# Antibody mutations against an ArpU family transcriptional regulator

The target is an ArpU family transcriptional regulator from Weissella.

Target sequence: MVLLDTDKRVLNRRATIANVREFFEKEWPTIRAQARVSWAGTKSPVISGMPRASMVGNANDDKFSAHAQATKWVDGVIQACQGMTQLHRHFLELRYFKDMEWLDIEALTDYSTRRGEQIINEAFVMFAYGFIDTYDFRVWR

Starting Fv, numbered sequentially along each chain: VH: QVQLQHSGGGLEQPGGSLRISCAASGFFGLLTVDSWVRQAPGKGLQWVSTIKSDGSSTHYADSVRGRFTVSRDTSKNMVYLQMNSLRVEDTALYYCVKKEFHRLFWGQGTLVTVSS VL: DIQMTQSPATLSVSPGETVTLSCRASQSVGVYLAWYRHKAGQAPMILVSGASERQSGAPARFSGSGYGTEFTLTITSLQSEDFAVYYCLQSNDSQLTFGQGTKVEVK

Folding the sequences together gives this model.
């Protein structure tokens, strides 16, 4: 996905990818757990399939609770992923929603791990632009 | 634009108690970590305590363990430091520090003075 | 505990010069290294976080690099306000650990 942007700043692509990678590798699993959602082991598309139903939390949860905040982040992640190409969504979903190992991704898609990682890096840039309403991972030169 | 507003502070006697607080406003990330850091007169910065935003863990420097309690009120985006059994060496400018991923945000500090 | 060691302790330079400050951690802190300038009575001014990300509000002449245990802060074209003490800090664990500072002073 190429965003039309009137901002004249130049994106630091490497640093932006590093921020998004850190998010998906270190924080995303905790966010999913706090939102009480999981996609590991599912065969159905998560991002481009049926609308995700929010889990009904404790009735006394307020808008600042860990669960409510985690749900907002999950919704933001899904929305940002819907703005990218089907190929980029597919790889991001397999790797970070379904937690597949690269050997299994290669077998499923017939793409090499190297090409899959390139696709994910491209997806991370698209994600950073699509996620700005939740958190701005972008870094500028 | 995260803003951190301190309140509390002041003068106490040794053995007394005081509560200081820090309010956050602006964009607030889910997985933040809140720390208290202090600077005594003529000294460098010293870490005091840490609490995760979900309340899942708290940590304390040895010099304050058992005397200070860090807590938060998530509904108001408030972080508190309850300081009991105060000592003269607790005299310092106290800062709240918020960490979002690797990014750090500091309050302007509040002064706590402990003297006879 | 992680220890942070800064070098040099003092750096005497002229306005307009480029300087490089160093910070070493006793064990890996990954990218969780920040650089700040602290003036008495004011909140620390964070210049760089994540080893290399210049934080909003920091002048463009500041840049950081490094990973793990070895880190540098570079200040290009020193301005008068840049003659101050610079600190690194790590935030990789549950606590914050501070370097002892590098004083940048006019020659």
């Amino acid at each position: 996905m190429v965003l039309l942007d009137t901002d004249k700043r130049v994106l630091n692509r490497r640093a932006t990818i590093a921020n998004v990678r850190e998010f998906f590798e270190k924080e995303w699993p905790t966010i999913r757990a706090q939102a009480r959602v999981s996609w590991a082991g599912t065969k159905s598309p998560v991002i481009s399939g049926m609308p995700r139903a929010s889990m009904v939390g404790n009735a006394n949860d307020d808008k600042f609770s860990a669960h409510a905040q985690a749900t907002k982040w999950v919704d933001g992640v899904i929305q940002a992923c819907q703005g990218m190409t089907q190929l980029h969504r597919h790889f991001l979903e397999l790797r970070y929603f379904k937690d597949m190992e690269w050997l299994d991704i290669e077998a499923l898609t017939d793409y090499s791990t190297r090409r899959g990682e390139q696709i994910i890096n491209e997806a991370f840039v698209m994600f950073a632009y699509g996620f700005i309403d939740t958190y701005d991972f972008r870094v500028w030169r | 634009q995260v803003q951190l507003q301190h309140s509390g502070g002041g003068l106490e006697q040794p053995g007394g108690s005081l509560r200081i607080s820090c309010a956050a406003s602006g964009f607030f990330g889910l997985l933040t970590v809140d720390s208290w850091v202090r600077q005594a007169p003529g000294k460098g910065l010293q870490w005091v305590s840490t609490i995760k935003s979900d309340g899942s863990s708290t940590h304390y420097a040895d010099s304050v363990r058992g005397r200070f309690t860090v807590s938060r009120d998530t509904s108001k985006n408030m972080v508190y430091l309850q300081m009991n059994s105060l000592r003269v060496e607790d005299t310092a400018l106290y800062y709240c520090v918020k960490k979002e991923f690797h990014r750090l945000f500091w309050g302007q500090g509040t002064l706590v003075t402990v003297s006879s | 505990d992680i220890q942070m060691t800064q070098s040099p302790a003092t750096l005497s330079v002229s306005p307009g010069e480029t300087v490089t400050l160093s910070c070493r951690a006793s064990q890996s802190v990954g990218v969780y290294l920040a650089w700040y300038r602290h003036k008495a009575g004011q909140a620390p001014m964070i210049l760089v976080s994540g080893a290399s990300e210049r934080q909003s509000g920091a002048p463009a002449r500041f840049s950081g690099s490094g990973y793990g245990t070895e880190f540098t802060l570079t200040i290009t074209s020193l301005q008068s306000e840049d003659f101050a003490v610079y600190y690194c800090l790590q935030s990789n664990d549950s606590q914050l650990t501070f370097g002892q500072g590098t004083k940048v002073e006019v020659k």

All structures and binding effects here are computed predictions, not measurements.

## Trial 1: heavy L30Y, heavy R103K and light Y32A

Combining heavy L30Y, heavy R103K and light Y32A ranks far lower than the starting design. No reliable pose emerges, so only the original contacts offer clues. Heavy L30 packs against target I31, Q69, A70 and W73, heavy R103 hydrogen-bonds to target Y135 and the D136 backbone, and light Y32 hydrogen-bonds to target E22. Any of the mutations could be responsible.

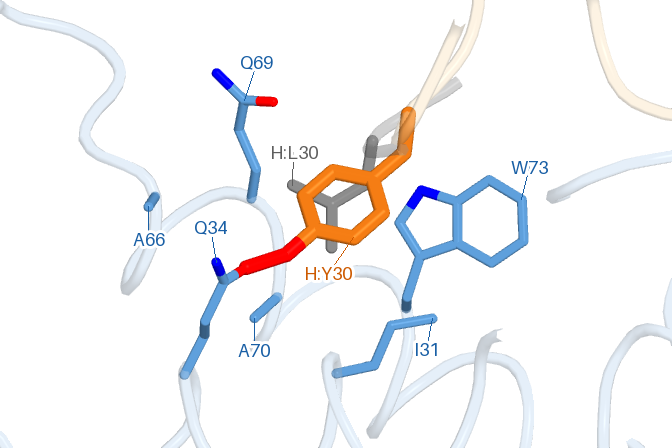
Heavy L30Y near target I31, Q69, A70 and W73, with the old side chain gray, the new one orange and target residues blue. Throughout, dashed lines are the polar contacts of just the one model drawn; the text counts only contacts that most of the models share.

## Trial 2: heavy L31F and F101Q

Heavy L31F with F101Q ranks far below the start, and its placement is uncertain. Originally, heavy L31 lies against target E27 and I31, and heavy F101 against target F23, E27, Y135 and F137. Glutamine may suit that aromatic cluster poorly, but its effect cannot be separated from that of the bulkier heavy F31.

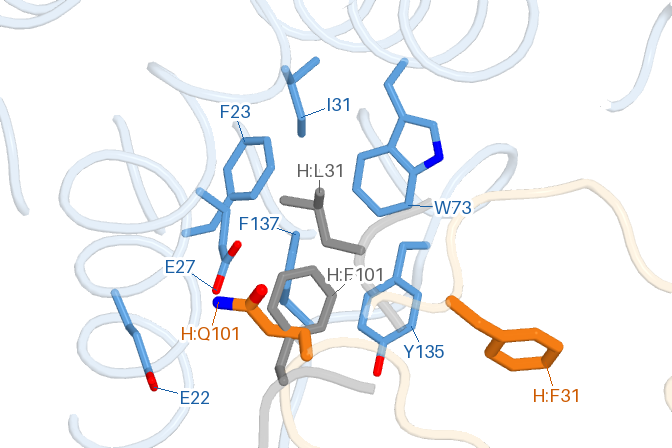
Heavy L31F and F101Q, overlaid on the earlier pose, near target F23, E27, I31, Y135 and F137.

## Trial 3: heavy F101I

On its own, heavy F101I ranks far lower and leaves no dependable pose. Isoleucine is hydrophobic but shorter and branched, which suggests that target F23, Y135 and F137 need the reach or flat face of a ring.

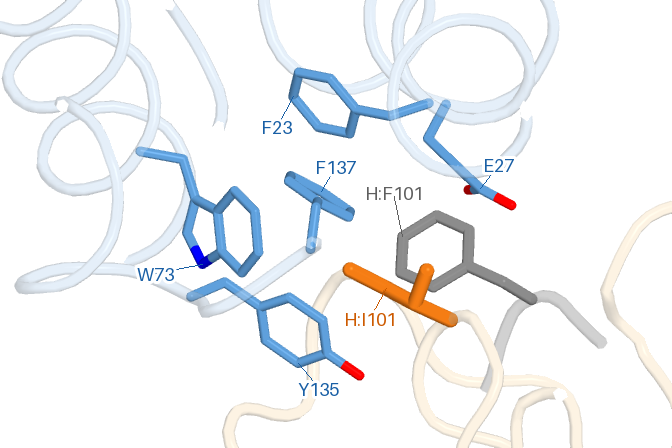
Heavy F101I beside target F23, E27, Y135 and F137.

## Trial 4: light Y32K

Light Y32K ranks about level with the start and is not kept. In CDR-L1, the tyrosine's hydrogen bond to target E22 becomes a salt bridge. The cost of desolvating the charges may offset their attraction.

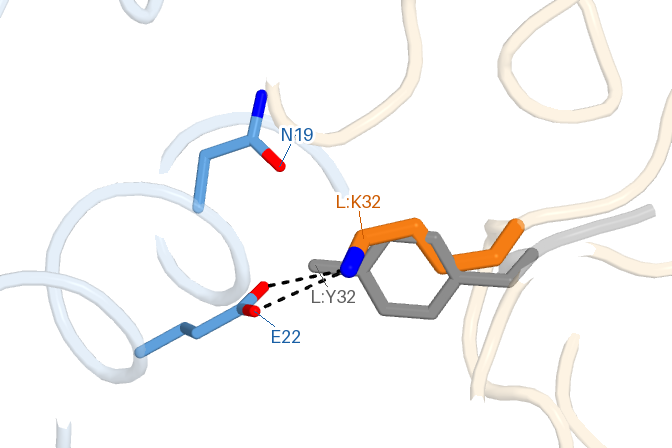
Light Y32K near target N19 and E22, with the old binder overlaid on the new pose.

## Trial 5: heavy L30F and E100Q

Heavy L30F with E100Q ranks higher and becomes the best design so far. In CDR-H1, phenylalanine offers a broader surface to the same target residues, I31, Q69, A70 and W73. In CDR-H3, the neutral glutamine keeps the packing on target Y135 and adds a hydrogen bond to it through its own backbone. Heavy L31 also reaches target F23, and light E53 forms a backbone hydrogen bond with target W140. Either mutation may account for the gain.

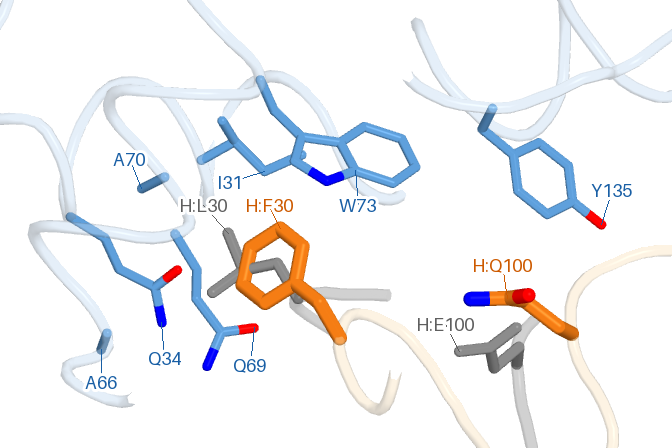
Heavy L30F and E100Q with target I31, Q69, A70, W73 and Y135.

## Trial 6: heavy L31N

With heavy L31N, the design ranks far lower than the best design so far and cannot be placed with confidence. The leucine covers target F23, E27, I31 and W73. In this setting, a small polar amide apparently cannot compensate for that packing.

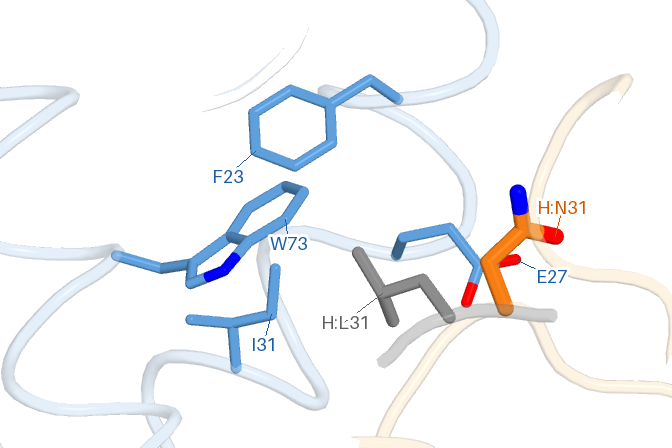
Heavy L31N near target F23, E27, I31 and W73.

## Trial 7: heavy H102T

Heavy H102T ranks higher and is carried forward. Histidine hydrogen-bonds to target N19 and packs against N19 and V139. Threonine gives up V139 but bonds to N19 through both side chain and backbone, so the smaller residue may let CDR-H3 settle closer.

Around it, heavy F101 reaches target N19, heavy S53 bonds to target E27, and light V31 meets target R14. Heavy L31 leaves target F23, heavy Q100 loses its backbone bond to target Y135, and light Y32 loses a bond to target N19.

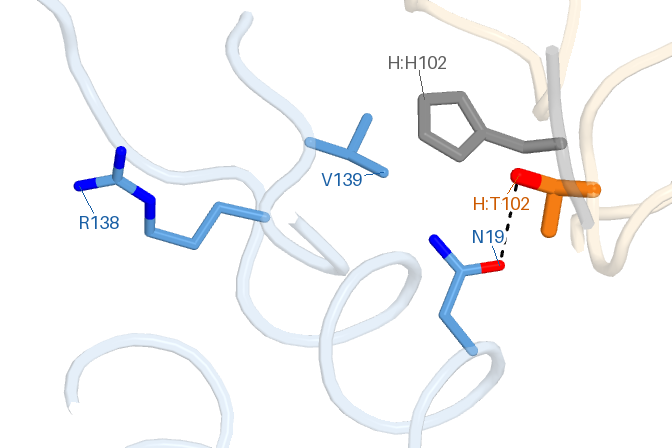
Heavy H102T with target N19, R138 and V139.

## Trial 8: heavy Q100E, heavy F101Y and light D93S

Together, heavy Q100E, heavy F101Y and light D93S rank far lower. The contacts do little to explain this. Heavy E100 still bonds to and packs on target Y135, heavy Y101 keeps the phenylalanine's partners, and light position 93 has no lasting contact before or after. Only the packing of light Y32 on target E22 disappears. The restored negative charge is a possible cause, as target E22, E27 and D136 make this surface acidic.

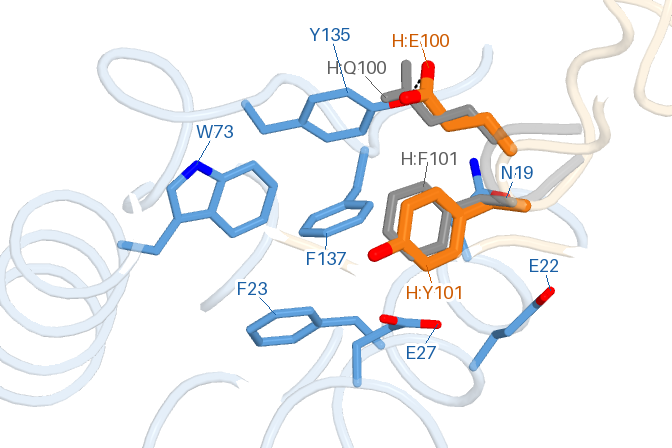
Heavy F101Y and Q100E among target N19, E22, F23, E27, Y135 and F137.

## Trial 9: heavy F28L and F30L

The pair heavy F28L and F30L ranks lower. Heavy F28 only grazes target Q69, K72 and W73, and leucine there holds no contact. Heavy position 30 trades target I31 and Q69 for W73, while heavy L31 leaves W73 and heavy S53 loses its bond to target E27. The smaller side chains probably fill the space against these helices less well.

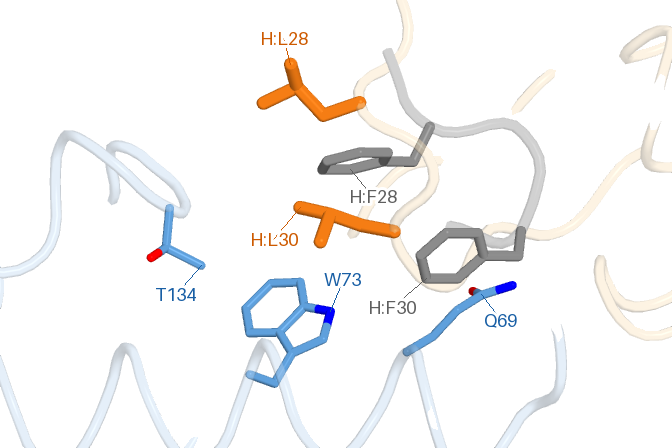
Heavy F28L and F30L near target Q69, W73 and T134, with the old binder overlaid on the new pose.

## Trial 10: heavy F28Y, heavy F30Q and light S52R

A design carrying heavy F28Y, heavy F30Q and light S52R ranks far lower, with no trustworthy pose. Besides adding a hydroxyl at the marginal heavy position 28, it replaces the ring that packs on target I31 and Q69 and the CDR-L2 serine that bonds to target N12. Lost hydrophobic packing and crowding by arginine are both plausible causes.

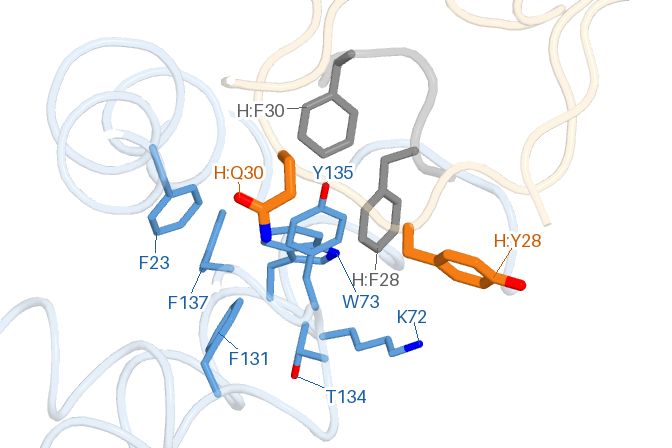
Heavy F28Y and F30Q, overlaid on the earlier pose, near target F23, K72, W73 and Y135.

## Trial 11: heavy F28Y and F101M

Heavy F28Y with F101M also ranks far lower. Heavy Y28 packs on target W73, and light S52 gains contacts with target W140 and R141. However, methionine retains only target F23, Y135 and F137, dropping N19, E22 and E27. Heavy S53 also loses target E27, and light E53 loses target V139. The result fits a need for a ring at heavy position 101, although the mutation is not isolated.

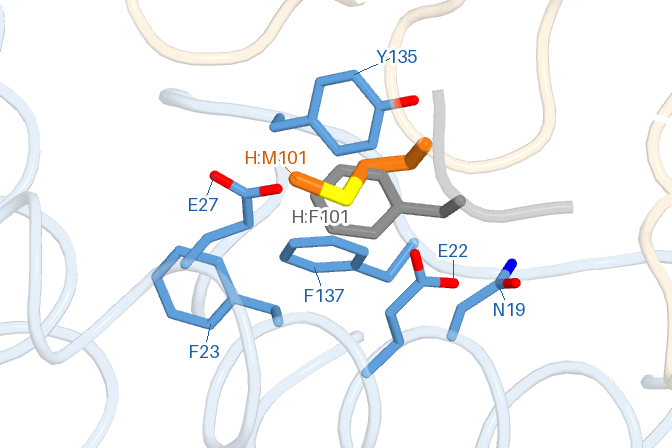
Heavy F101M with target N19, E22, F23, E27, Y135 and F137.

## Trial 12: heavy L31N, S53D and F101Y

The combination of heavy L31N, S53D and F101Y ranks higher and becomes the best design so far. Heavy N31 exchanges packing for hydrogen bonds to target T30 and the K26 backbone, and the backbones of heavy N31 and F30 both bond to target E27. Heavy Y101 keeps the ring's packing and also bonds to E27, whereas heavy D53 in CDR-H2 gives up the serine's bond to it. Light Y32 stops packing on target E22.

L31N and F101Y each appear earlier in designs that rank far lower. Their value may therefore depend on a shared network around target E27, and no single mutation can take the credit.

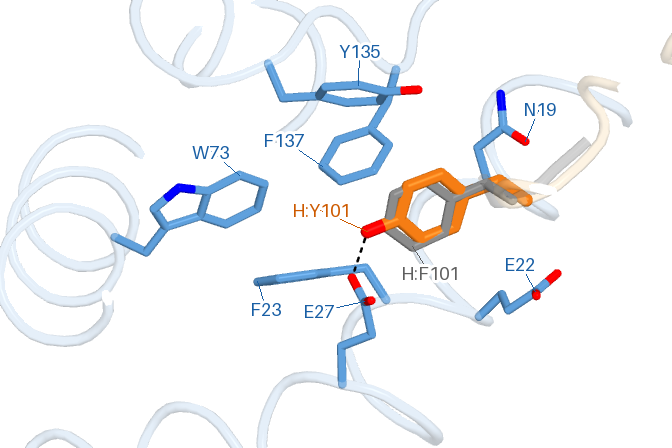
Heavy F101Y with target N19, E22, F23, E27, Y135 and F137.

## Trial 13: heavy F28W, heavy Y101H and light G50P

Adding heavy F28W, heavy Y101H and light G50P gives a design that ranks far lower. Heavy W28 reaches target K72, light P50 packs on target V139, and other contacts with target Y135 and E22 appear. Histidine keeps the bond to target E27, but its smaller ring loses target N19, E22 and F23. The CDR-H1 bonds to target K26 and E27 also vanish. These losses seem to outweigh the gains.

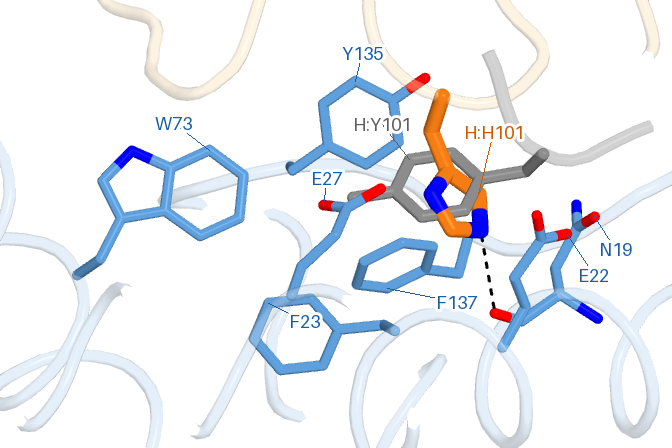
Heavy Y101H with target N19, E22, F23, E27, Y135 and F137.

## Trial 14: heavy F28T and L104V

Heavy F28T with L104V ranks lower. Neither original residue has a stable target contact, and the new threonine merely brushes target Y135. Yet the CDR-H1 bonds to target K26 and E27 break, and heavy D53 comes close to the like-charged E27. Light Y32 gains packing on target A18. The effect is probably indirect, through the shape of the loops.

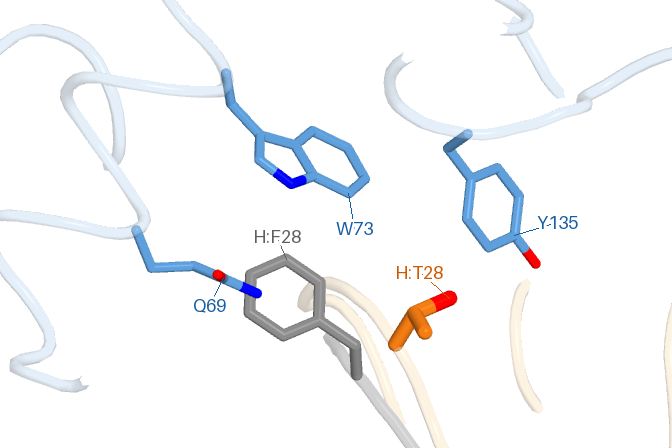
Heavy F28T near target Q69, W73 and Y135.

## Trial 15: heavy T32S and Q100E

With heavy T32S and Q100E, the design ranks far lower. Heavy position 32 stays out of steady contact, while heavy E100 keeps the bond to target Y135 but loses the packing. Heavy N31 leaves target K26 and T30 to bond with E22 and pack on E27, and heavy F30 loses its bond to target E27. Charge repulsion could contribute, as in trial 8, though Q100E is never tested alone.

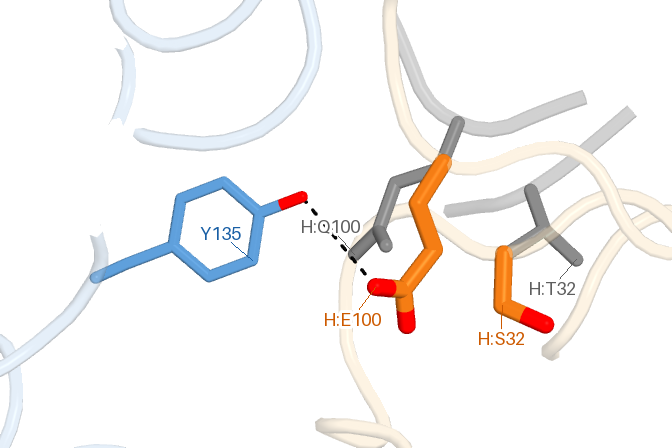
Heavy Q100E and T32S with target Y135.

## What the predictions favor

The best design overall comes from trial 12 and carries heavy L30F, L31N, S53D, E100Q, F101Y and H102T. It ranks far higher than the start, with a confidently predicted interface.

Final sequence: VH: QVQLQHSGGGLEQPGGSLRISCAASGFFGFNTVDSWVRQAPGKGLQWVSTIKDDGSSTHYADSVRGRFTVSRDTSKNMVYLQMNSLRVEDTALYYCVKKQYTRLFWGQGTLVTVSS VL: DIQMTQSPATLSVSPGETVTLSCRASQSVGVYLAWYRHKAGQAPMILVSGASERQSGAPARFSGSGYGTEFTLTITSLQSEDFAVYYCLQSNDSQLTFGQGTKVEVK

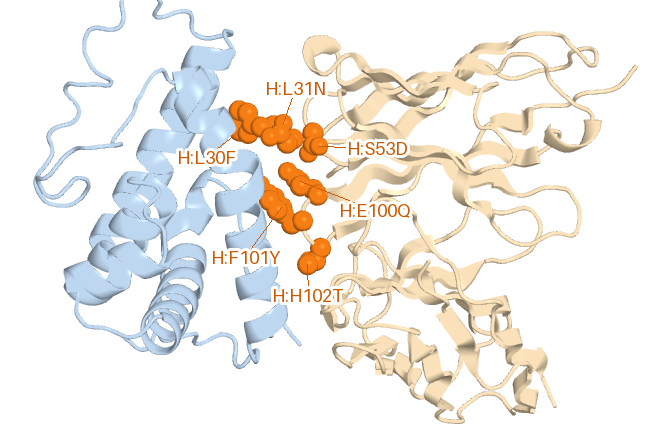
The final complex, with the target pale blue, the binder pale orange and side chains that differ from the start as orange spheres.

In CDR-H3, the predictions favor phenylalanine or tyrosine at heavy position 101, against target F23, Y135 and F137, with tyrosine also bonding to E27. They favor a small polar threonine at heavy 102 for target N19 and, less certainly, a neutral glutamine at heavy 100 for target Y135. Heavy K99 pairs with target E22, and heavy R103 bonds to target Y135 and the D136 and R138 backbones.

In CDR-H1, they favor phenylalanine at heavy 30 against target I31, A70 and W73. Asparagine at heavy 31 suits target K26, E27 and T30, but is favored only in the design that also has heavy T102, D53 and Y101. Light position 32 accepts tyrosine or lysine opposite target E22, while light V31, S52, E53 and Y67 cover the target's terminal regions.

The changes to avoid are non-aromatic residues or histidine at heavy 101 and, probably, glutamate at heavy 100 or glutamine at heavy 30. Heavy F28 also merits caution: it makes little contact, yet every design that replaces it ranks lower, although always alongside other mutations.